Student: A glutamate sits among lysines, arginines and valines on a helix of SdhE, the FAD assembly factor from Pseudomonadota. How does a nanobody meet such a surface?

The target is: MINHDDHNRMRWASRRGLLELDLFLEDFVANAYPALGDDMKALYKQLMGEADQDLFEWLMGRSQPDESLKPIVEVIRVHKKAQGRL

The starting nanobody is: QVQLVETGGGLVQPGGSLRLSCTASGFTFSDYIMHWVRQAPGKGLEWLSGIDEKRNEEFYADSVKGRFTISRDNAKNTLYLQMNSLQPDDTAVYFCAKLGKRGYGGDEDYWGQGTQVTVSS

The two are predicted to dock like this:
Amino acid sequence: MINHDDHNRMRWASRRGLLELDLFLEDFVANAYPALGDDMKALYKQLMGEADQDLFEWLMGRSQPDESLKPIVEVIRVHKKAQGRL
Amino acid sequence: QVQLVETGGGLVQPGGSLRLSCTASGFTFSDYIMHWVRQAPGKGLEWLSGIDEKRNEEFYADSVKGRFTISRDNAKNTLYLQMNSLQPDDTAVYFCAKLGKRGYGGDEDYWGQGTQVTVSS
């Protein structure tokens, strides 16, 4: 079941106004976020509280997030890279 | 040359089980988080599960949590997905995946060719 209020809040939080970040986040929050389990949704919400520069570095693979955020960063990267593969 | 080869797909009735394997070669398997994704007919890719390098943490999409179990055997360079309580909506091509650690240039992403799973009453 999709919680439309939660999804709408995350779509808004995911728009960072930086082109490269938005390319990772816009499709993910629209098409993958609703299917995440509650624990992964909580990590996504936590991730949206991080600074844009940190998000960018992690999603580009230039540095690693804290261990607690590693799972959600990897899932976003899988989603983005899968789109380009298929 | 990096390869990921999925096996274990097939036709199964609803409520049935399958175990998928993904055999890796050409890279240091134990250094990477590994993932399972699937693509149902006419749909985009859906991430299902991931497992960290040392088998310490397993991650699941809500749609498969409690039914699917990811595991790995680093000595055999093999990733597994045990799928239980299969339903028609699980029908898809299943892929394993490895992501590069440094973005572009040198350590690239690789995907298998996929294995078909069909759940039909």
């Amino acid at each position: 079941m999709i919680n439309h209020d939660d999804h709408n809040r995350m779509r808004w939080a995911s728009r960072r106004g930086l082109l490269e970040l938005d390319l990772f986040l816009e499709d993910f929050v629209a098409n993958a976020y609703p299917a995440l389990g509650d624990d992964m949704k909580a990590l996504y919400k936590q991730l949206m509280g991080e600074a844009d520069q940190d998000l960018f570095e992690w999603l580009m693979g230039r540095s690693q997030p804290d261990e607690s955020l590693k799972p959600i960063v990897e899932v976003i990267r899988v989603h983005k890279k899968a789109q380009g593969r298929l | 040359q990096v390869q990921l080869v999925e096996t274990g797909g097939g036709l199964v009735q609803p409520g049935g089980s399958l175990r998928l394997s993904c055999t890796a070669s050409g890279f240091t398997f134990s250094d990477y988080i590994m993932h399972w994704v699937r693509q149902a007919p006419g749909k985009g890719l859906e991430w299902l599960s991931g497992i960290d390098e040392k088998r310490n943490e397993e991650f699941y999409a809500d749609s498969v949590k409690g039914r699917f179990t990811i595991s790995r055997d680093n000595a055999k360079n093999t990733l597994y997905l045990q799928m239980n309580s299969l339903q028609p909506d699980d029908t898809a091509v299943y892929f394993c995946a490895k992501l590069g650690k440094r973005g572009y240039g040198g350590d690239e992403d690789y995907w298998g060719q996929g294995t078909q799973v069909t759940v039909s009453s």

Tutor: That is target Glu74, and the binder reaches its helix with both CDR loops and framework residues. Every structure and outcome here is computed, and none is measured. Numbering runs sequentially along each chain, without an antibody scheme. Each design alters the incumbent, the best binder so far.

Student: Binder His35, in CDR1, hydrogen-bonds to target Glu74 and rests against it and Val78. What does His35→Glu do?

Tutor: It scores below the starting design, and no reliable binding geometry emerges. Glutamate probably trades the hydrogen bond for repulsion between two acids.

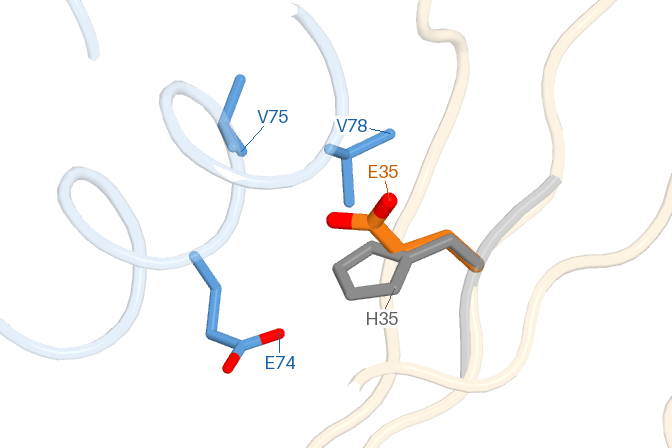
His35→Glu is overlaid on the earlier pose, with the old side chain gray, the new one orange, and target Glu74, Val75 and Val78 blue. In every panel, a dashed line is a polar contact in that particular model; the text goes by what most predictions agree on, which may be fewer bonds.

Student: Nearby, binder Ile33 lies against target Lys70 and Glu74. What about Ile33→Arg?

Tutor: The predicted effect is negative, with the binder's placement uncertain. Arginine could in principle pair with Glu74, but it may be too long, or repelled by Lys70.

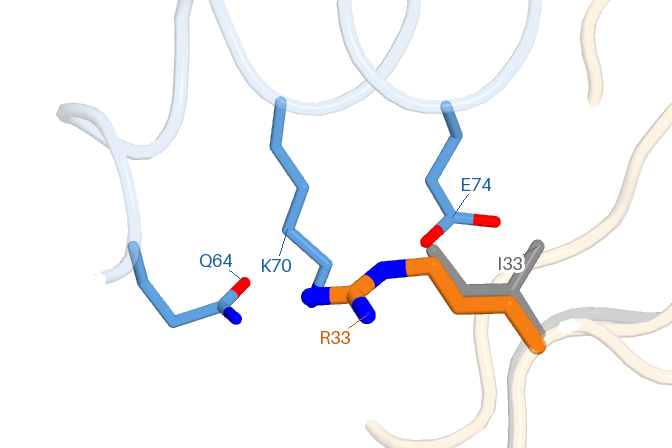
Ile33→Arg is laid onto the earlier pose beside target Gln64, Lys70 and Glu74.

Student: In CDR3, Leu99 contacts target Arg77, Val78 and Lys81. How does Leu99→Arg fare?

Tutor: It is predicted to destabilize the complex. Its contacts are unresolved, but a positive charge between two basic target residues is a plausible cause.

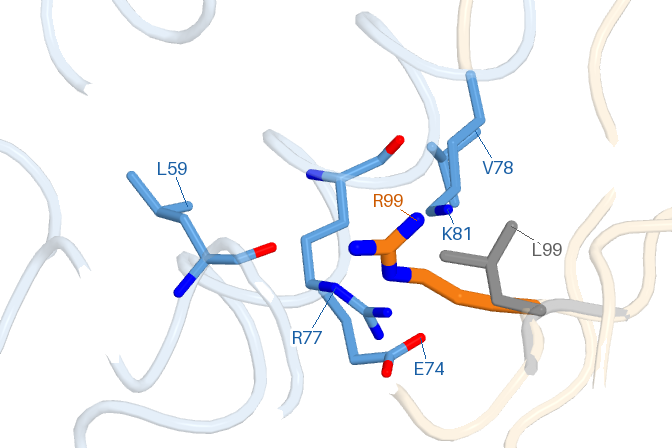
Leu99→Arg is overlaid on the earlier pose near target Arg77, Val78 and Lys81.

Student: Further along CDR3, Arg102 only grazes target Gly61. And Arg102→Tyr?

Tutor: This design scores above the start and becomes the incumbent. Tyrosine settles against Gly61 and Arg62 in a target loop. The gain may come from that packing, or from removing a positive charge near Arg62.

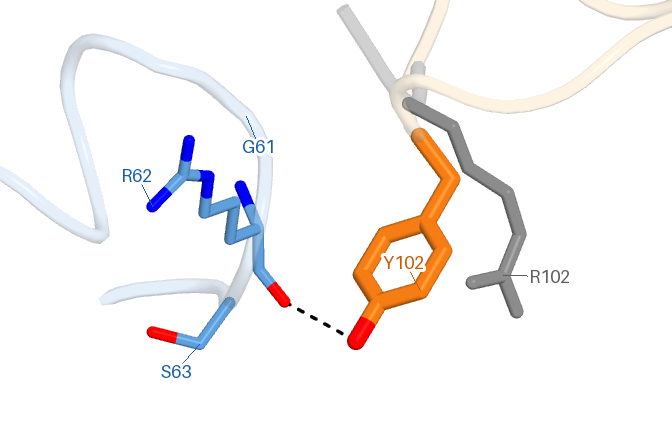
Arg102→Tyr is shown with target Gly61, Arg62 and Ser63.

Student: With Tyr102 carried forward, suppose His35→Phe replaces the hydrogen-bond partner of target Glu74.

Tutor: The predicted effect is strongly negative, and there is no dependable pose. Phenylalanine keeps a ring but is larger and cannot hydrogen-bond, which suggests that a ring alone is insufficient.

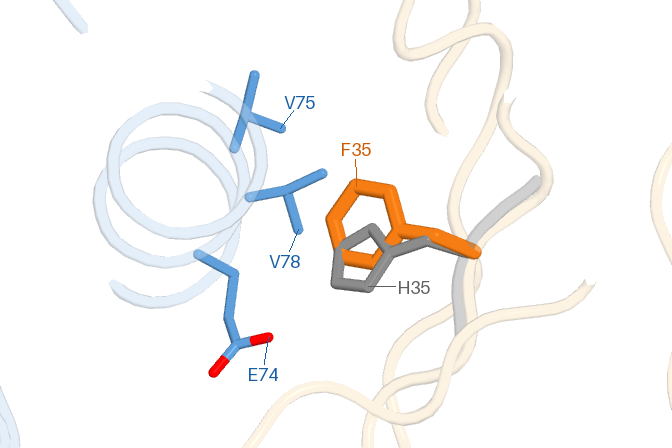
His35→Phe is placed on the earlier pose beside target Glu74, Val75 and Val78.

Student: What if Ile33→Asn and His35→Leu come together, changing the CDR1 residues that touch target Lys70, Glu74 and Val78?

Tutor: The pair scores far below the incumbent, without a settled placement. Lost packing at binder position 33 or the lost hydrogen bond at 35 could be responsible, and this design cannot separate them.

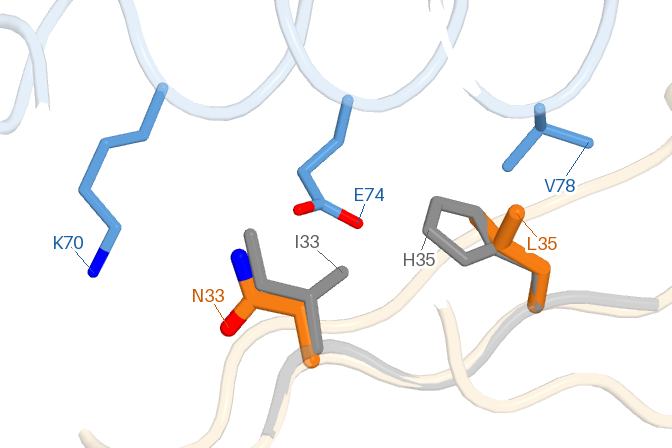
Ile33→Asn and His35→Leu are overlaid on the earlier pose with target Lys70, Glu74 and Val78.

Student: Leu99→Tyr puts a ring where leucine meets target Arg77, Val78 and Lys81. What follows?

Tutor: It is predicted to destabilize the complex greatly. No new contacts can be trusted, though the rigid ring may be too bulky for the space leucine fills.

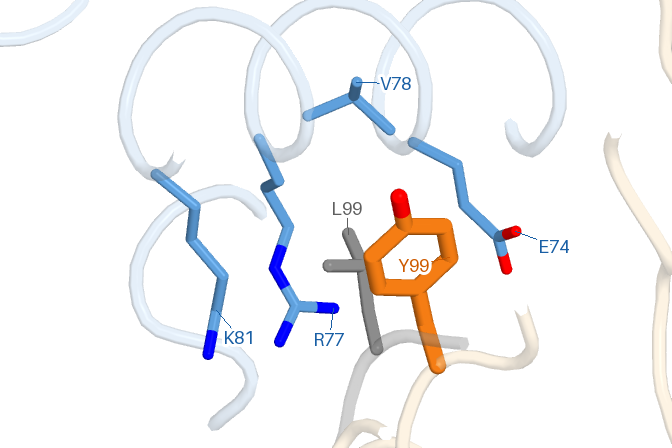
Leu99→Tyr appears among target Glu74, Arg77, Val78 and Lys81.

Student: In CDR2, Phe59 covers target Met40, Pro71 and Val75. How does Phe59→Ile compare?

Tutor: It scores far below the incumbent, and its pose is doubtful. Isoleucine is hydrophobic too, but its short, branched side chain probably cannot span this nonpolar patch.

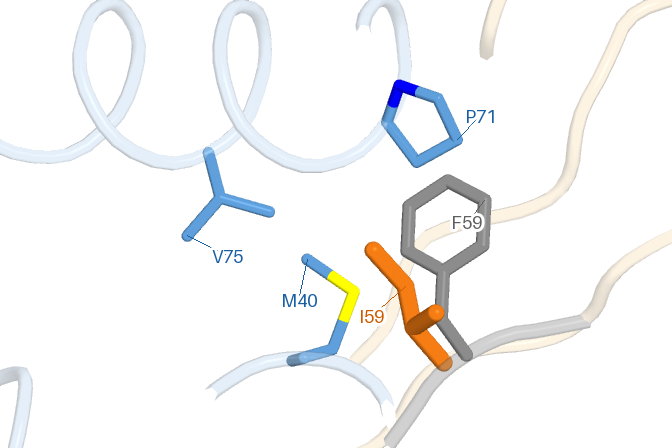
Phe59→Ile faces target Met40, Pro71 and Val75.

Student: The backbone of Gly100, in CDR3, hydrogen-bonds to target Arg77. What happens with Gly100→Leu?

Tutor: The predicted effect is large and negative, leaving no clear binding mode. A side chain here may crowd the interface or prevent a backbone shape that glycine allows.

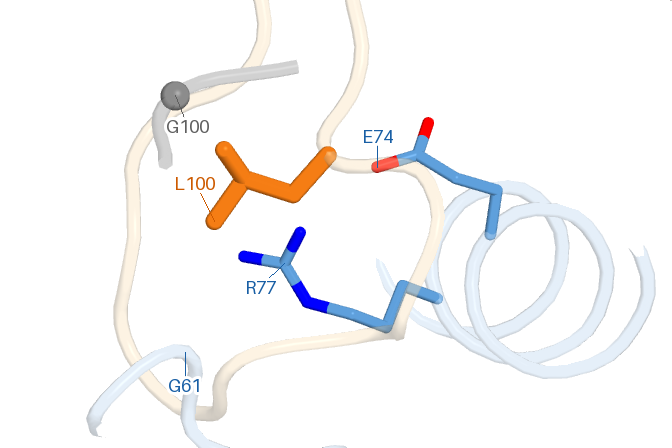
Gly100→Leu is laid onto the earlier pose near target Gly61, Glu74 and Arg77.

Student: Binder Tyr102 leans on target Gly61 and Arg62. What does Tyr102→Ser change?

Tutor: It scores about level with the incumbent, so tyrosine stays. Serine touches Gly61 and hydrogen-bonds to its backbone, while a backbone hydrogen bond from binder Gly112 to target Arg85 disappears. The ring appears dispensable in this setting.

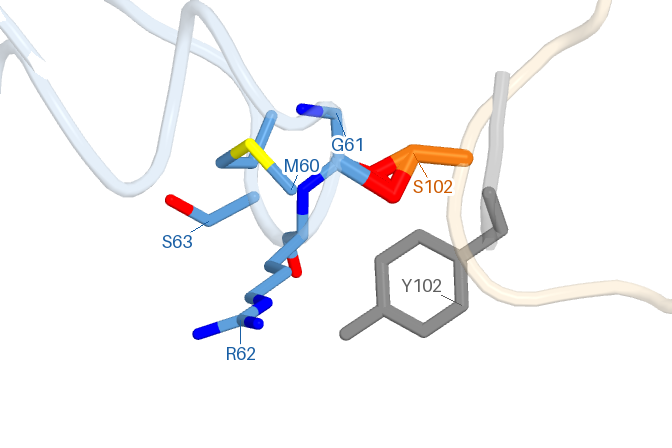
Tyr102→Ser is shown beside target Met60, Gly61, Arg62 and Ser63.

Student: And Tyr102→Asp, at that same contact with the target loop?

Tutor: The predicted effect is roughly neutral, and tyrosine again stays. Aspartate hardly reaches target Gly61. Since three such different residues fare alike, the earlier gain probably owes more to removing arginine than to adding a ring.

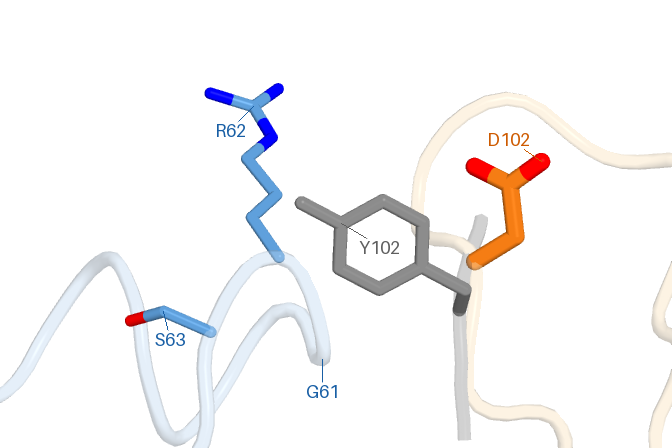
Tyr102→Asp appears with target Gly61, Arg62 and Ser63.

Student: Ile33→Glu puts an acid where isoleucine touches target Lys70 and Glu74. How does that go?

Tutor: It is predicted to destabilize the complex severely, with no convincing pose. Repulsion from Glu74 may outweigh attraction to Lys70. Both charges fare poorly here, which suggests a preference for nonpolar packing.

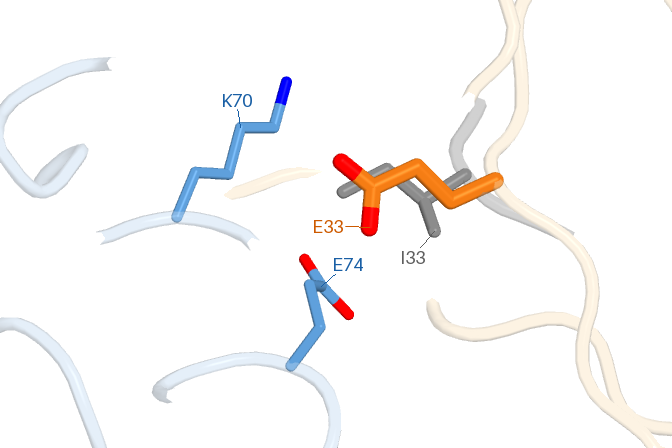
Ile33→Glu is drawn with target Lys70 and Glu74.

Student: Consider Phe59→Val with Lys101→His. The phenylalanine sits on target Met40, Pro71 and Val75, while the CDR3 lysine just brushes target Gly61 and Gln64.

Tutor: Together they score far below the incumbent, and the interface is undefined. A cost from valine would fit the isoleucine result, but the histidine may contribute too.

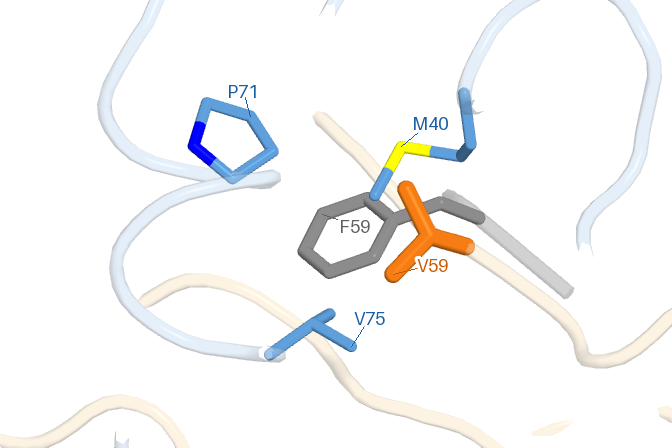
Phe59→Val is shown against target Met40, Pro71 and Val75.

Student: What about Phe59→Leu alone, on that same nonpolar patch?

Tutor: The predicted effect is again strongly negative, with no reliable placement. Leucine branches differently from isoleucine yet also falls short, so the patch seems to need phenylalanine's broad, flat face.

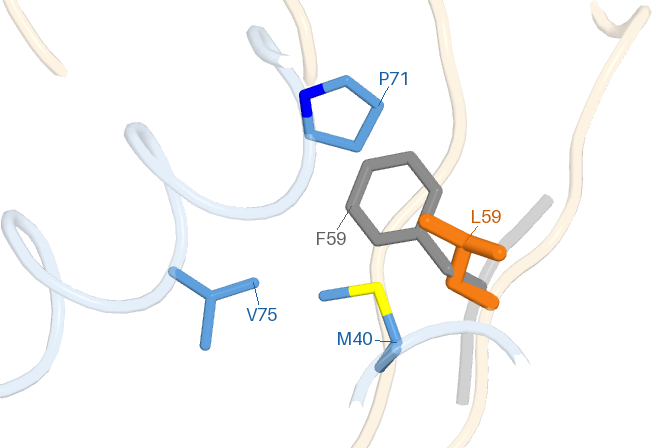
Phe59→Leu sits beside target Met40, Pro71 and Val75.

Student: His35→Arg changes the contact with target Glu74 and Val78, and Tyr102→Leu the one with target Gly61 and Arg62. How do they do together?

Tutor: This design scores far below the incumbent, and its contacts cannot be assigned. Binder position 102 tolerates several residues, so an oversized Arg35 is the likelier cause, though neither substitution is isolated.

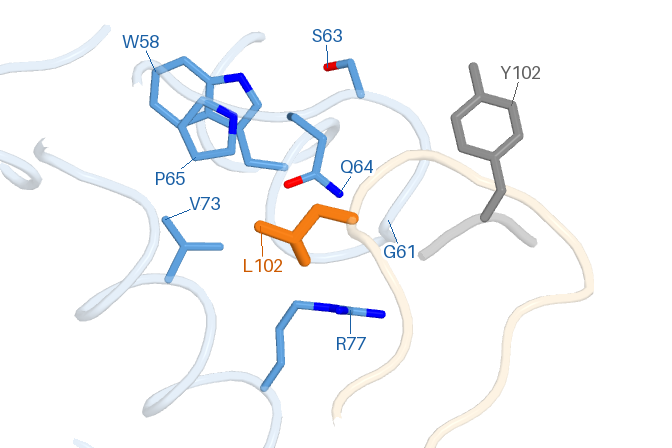
Tyr102→Leu is overlaid on the earlier pose near target residues including Trp58, Gly61, Pro65 and Arg77.

Student: Leu99→Gln keeps roughly the same size against target Arg77, Val78 and Lys81. What is the outcome?

Tutor: It is predicted to destabilize the complex markedly, and the pose is uncertain. Taken with arginine and tyrosine, this suggests that Val78 and the hydrocarbon stems of its basic neighbors favor a compact, nonpolar partner.

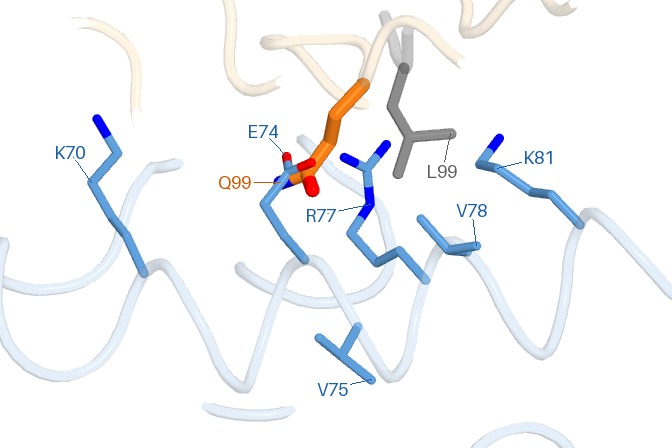
Leu99→Gln is placed on the earlier pose near target Glu74, Arg77, Val78 and Lys81.

Student: Asn56, in CDR2, makes no lasting contact with the target. What does Asn56→Gly do?

Tutor: It scores far above the incumbent and takes its place. Glycine makes no lasting contact either, but the interface shifts. Binder Tyr60 gains a backbone-to-backbone hydrogen bond with target Gly37, binder Leu99 reaches target Glu74, and binder Tyr102 reaches target Lys70.

The binder also loses Trp47's contact with target Val78, Lys65's salt bridge with target Asp39, and Gly112's hydrogen bond to target Arg85. These exchanges do not clearly explain the gain. Glycine may let CDR2 turn with less strain.

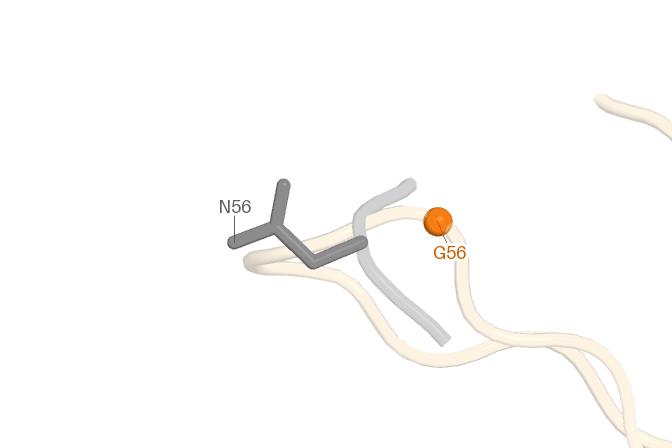
Asn56→Gly is shown with no target residue close enough to draw.

Student: Keeping Gly56, take Glu53→Trp with Tyr104→Glu. In CDR2, Glu53 forms a salt bridge with target Lys70 but lies near the like-charged target Glu67. In CDR3, Tyr104 skims target Arg62.

Tutor: The predicted effect is strongly negative, so neither is kept. Trp53 rests on Lys70 without the charge pairing, Glu104 finds no steady partner, and binder Tyr60 loses its bond to target Gly37. The missing salt bridge is a plausible cause, but either substitution could matter.

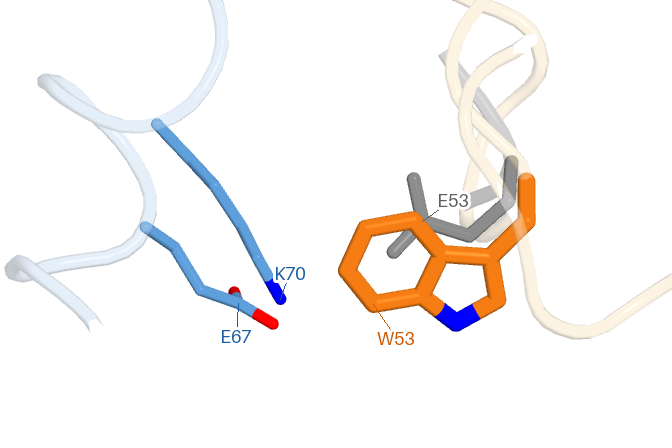
Glu53→Trp appears with target Glu67 and Lys70.

Student: What about Ile33→Phe with Lys54→His? The isoleucine touches target Lys70 and Glu74, and the CDR2 lysine has no consistent target contact.

Tutor: The pair is predicted to stabilize the complex, and this design becomes the incumbent. Phe33 lies against target Pro71 and Glu74, while His54 hydrogen-bonds to target Glu67. Aromatic rings often pack well on proline, and histidine can donate a hydrogen bond to an acid, so either or both may help.

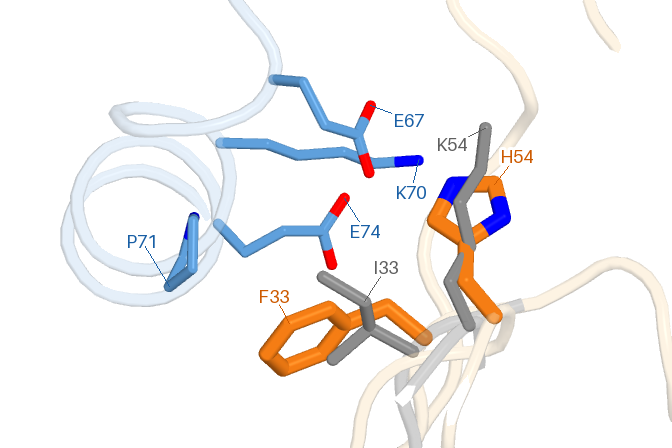
Ile33→Phe and Lys54→His are shown with target Glu67, Lys70, Pro71 and Glu74.

Student: Which design is best overall?

Tutor: That one, which scores far above the start and carries Ile33→Phe, Lys54→His, Asn56→Gly and Arg102→Tyr.

Its sequence is: QVQLVETGGGLVQPGGSLRLSCTASGFTFSDYFMHWVRQAPGKGLEWLSGIDEHRGEEFYADSVKGRFTISRDNAKNTLYLQMNSLQPDDTAVYFCAKLGKYGYGGDEDYWGQGTQVTVSS

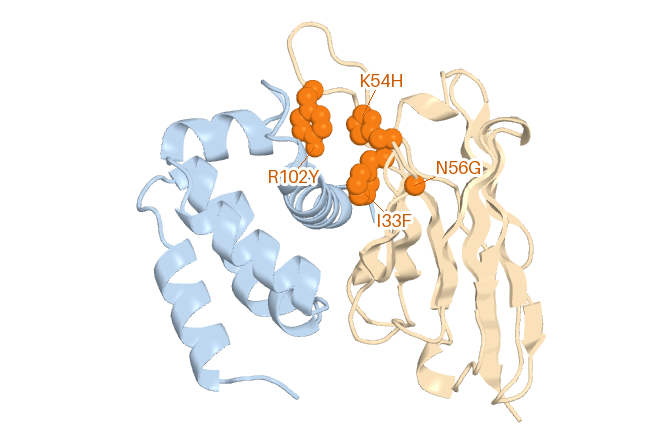
The whole final complex has the target in pale blue, the binder in pale orange, and the side chains that differ from the start as orange spheres.

Student: So what does this target want from a binder?

Tutor: The predictions favor closely fitted nonpolar side chains around a few polar pairings. At the center, they favor binder His35 to hydrogen-bond with target Glu74, a compact Leu99 against target Arg77, Val78 and Lys81, and an aromatic Phe59 over target Met40 and Pro71. Binder Phe33 and His54 are favored as a pair, and glycine is preferred at 56 and 100, probably for loop shape.

The modelled interface also keeps salt bridges from binder Glu53 to target Lys70 and from binder Asp109 to target Lys81, with further packing from framework Leu45, Trp47, Phe95 and Trp111. No design isolates their contributions. Binder Tyr102 ends up lying broadly across the target loop and helix and hydrogen-bonding to Glu74, although serine and aspartate do about as well in an earlier incumbent.

The predictions argue against a charge at binder position 33, replacing the histidine at 35, aliphatic residues at 59, polar or bulky ones at 99, leucine at 100, and arginine at 102.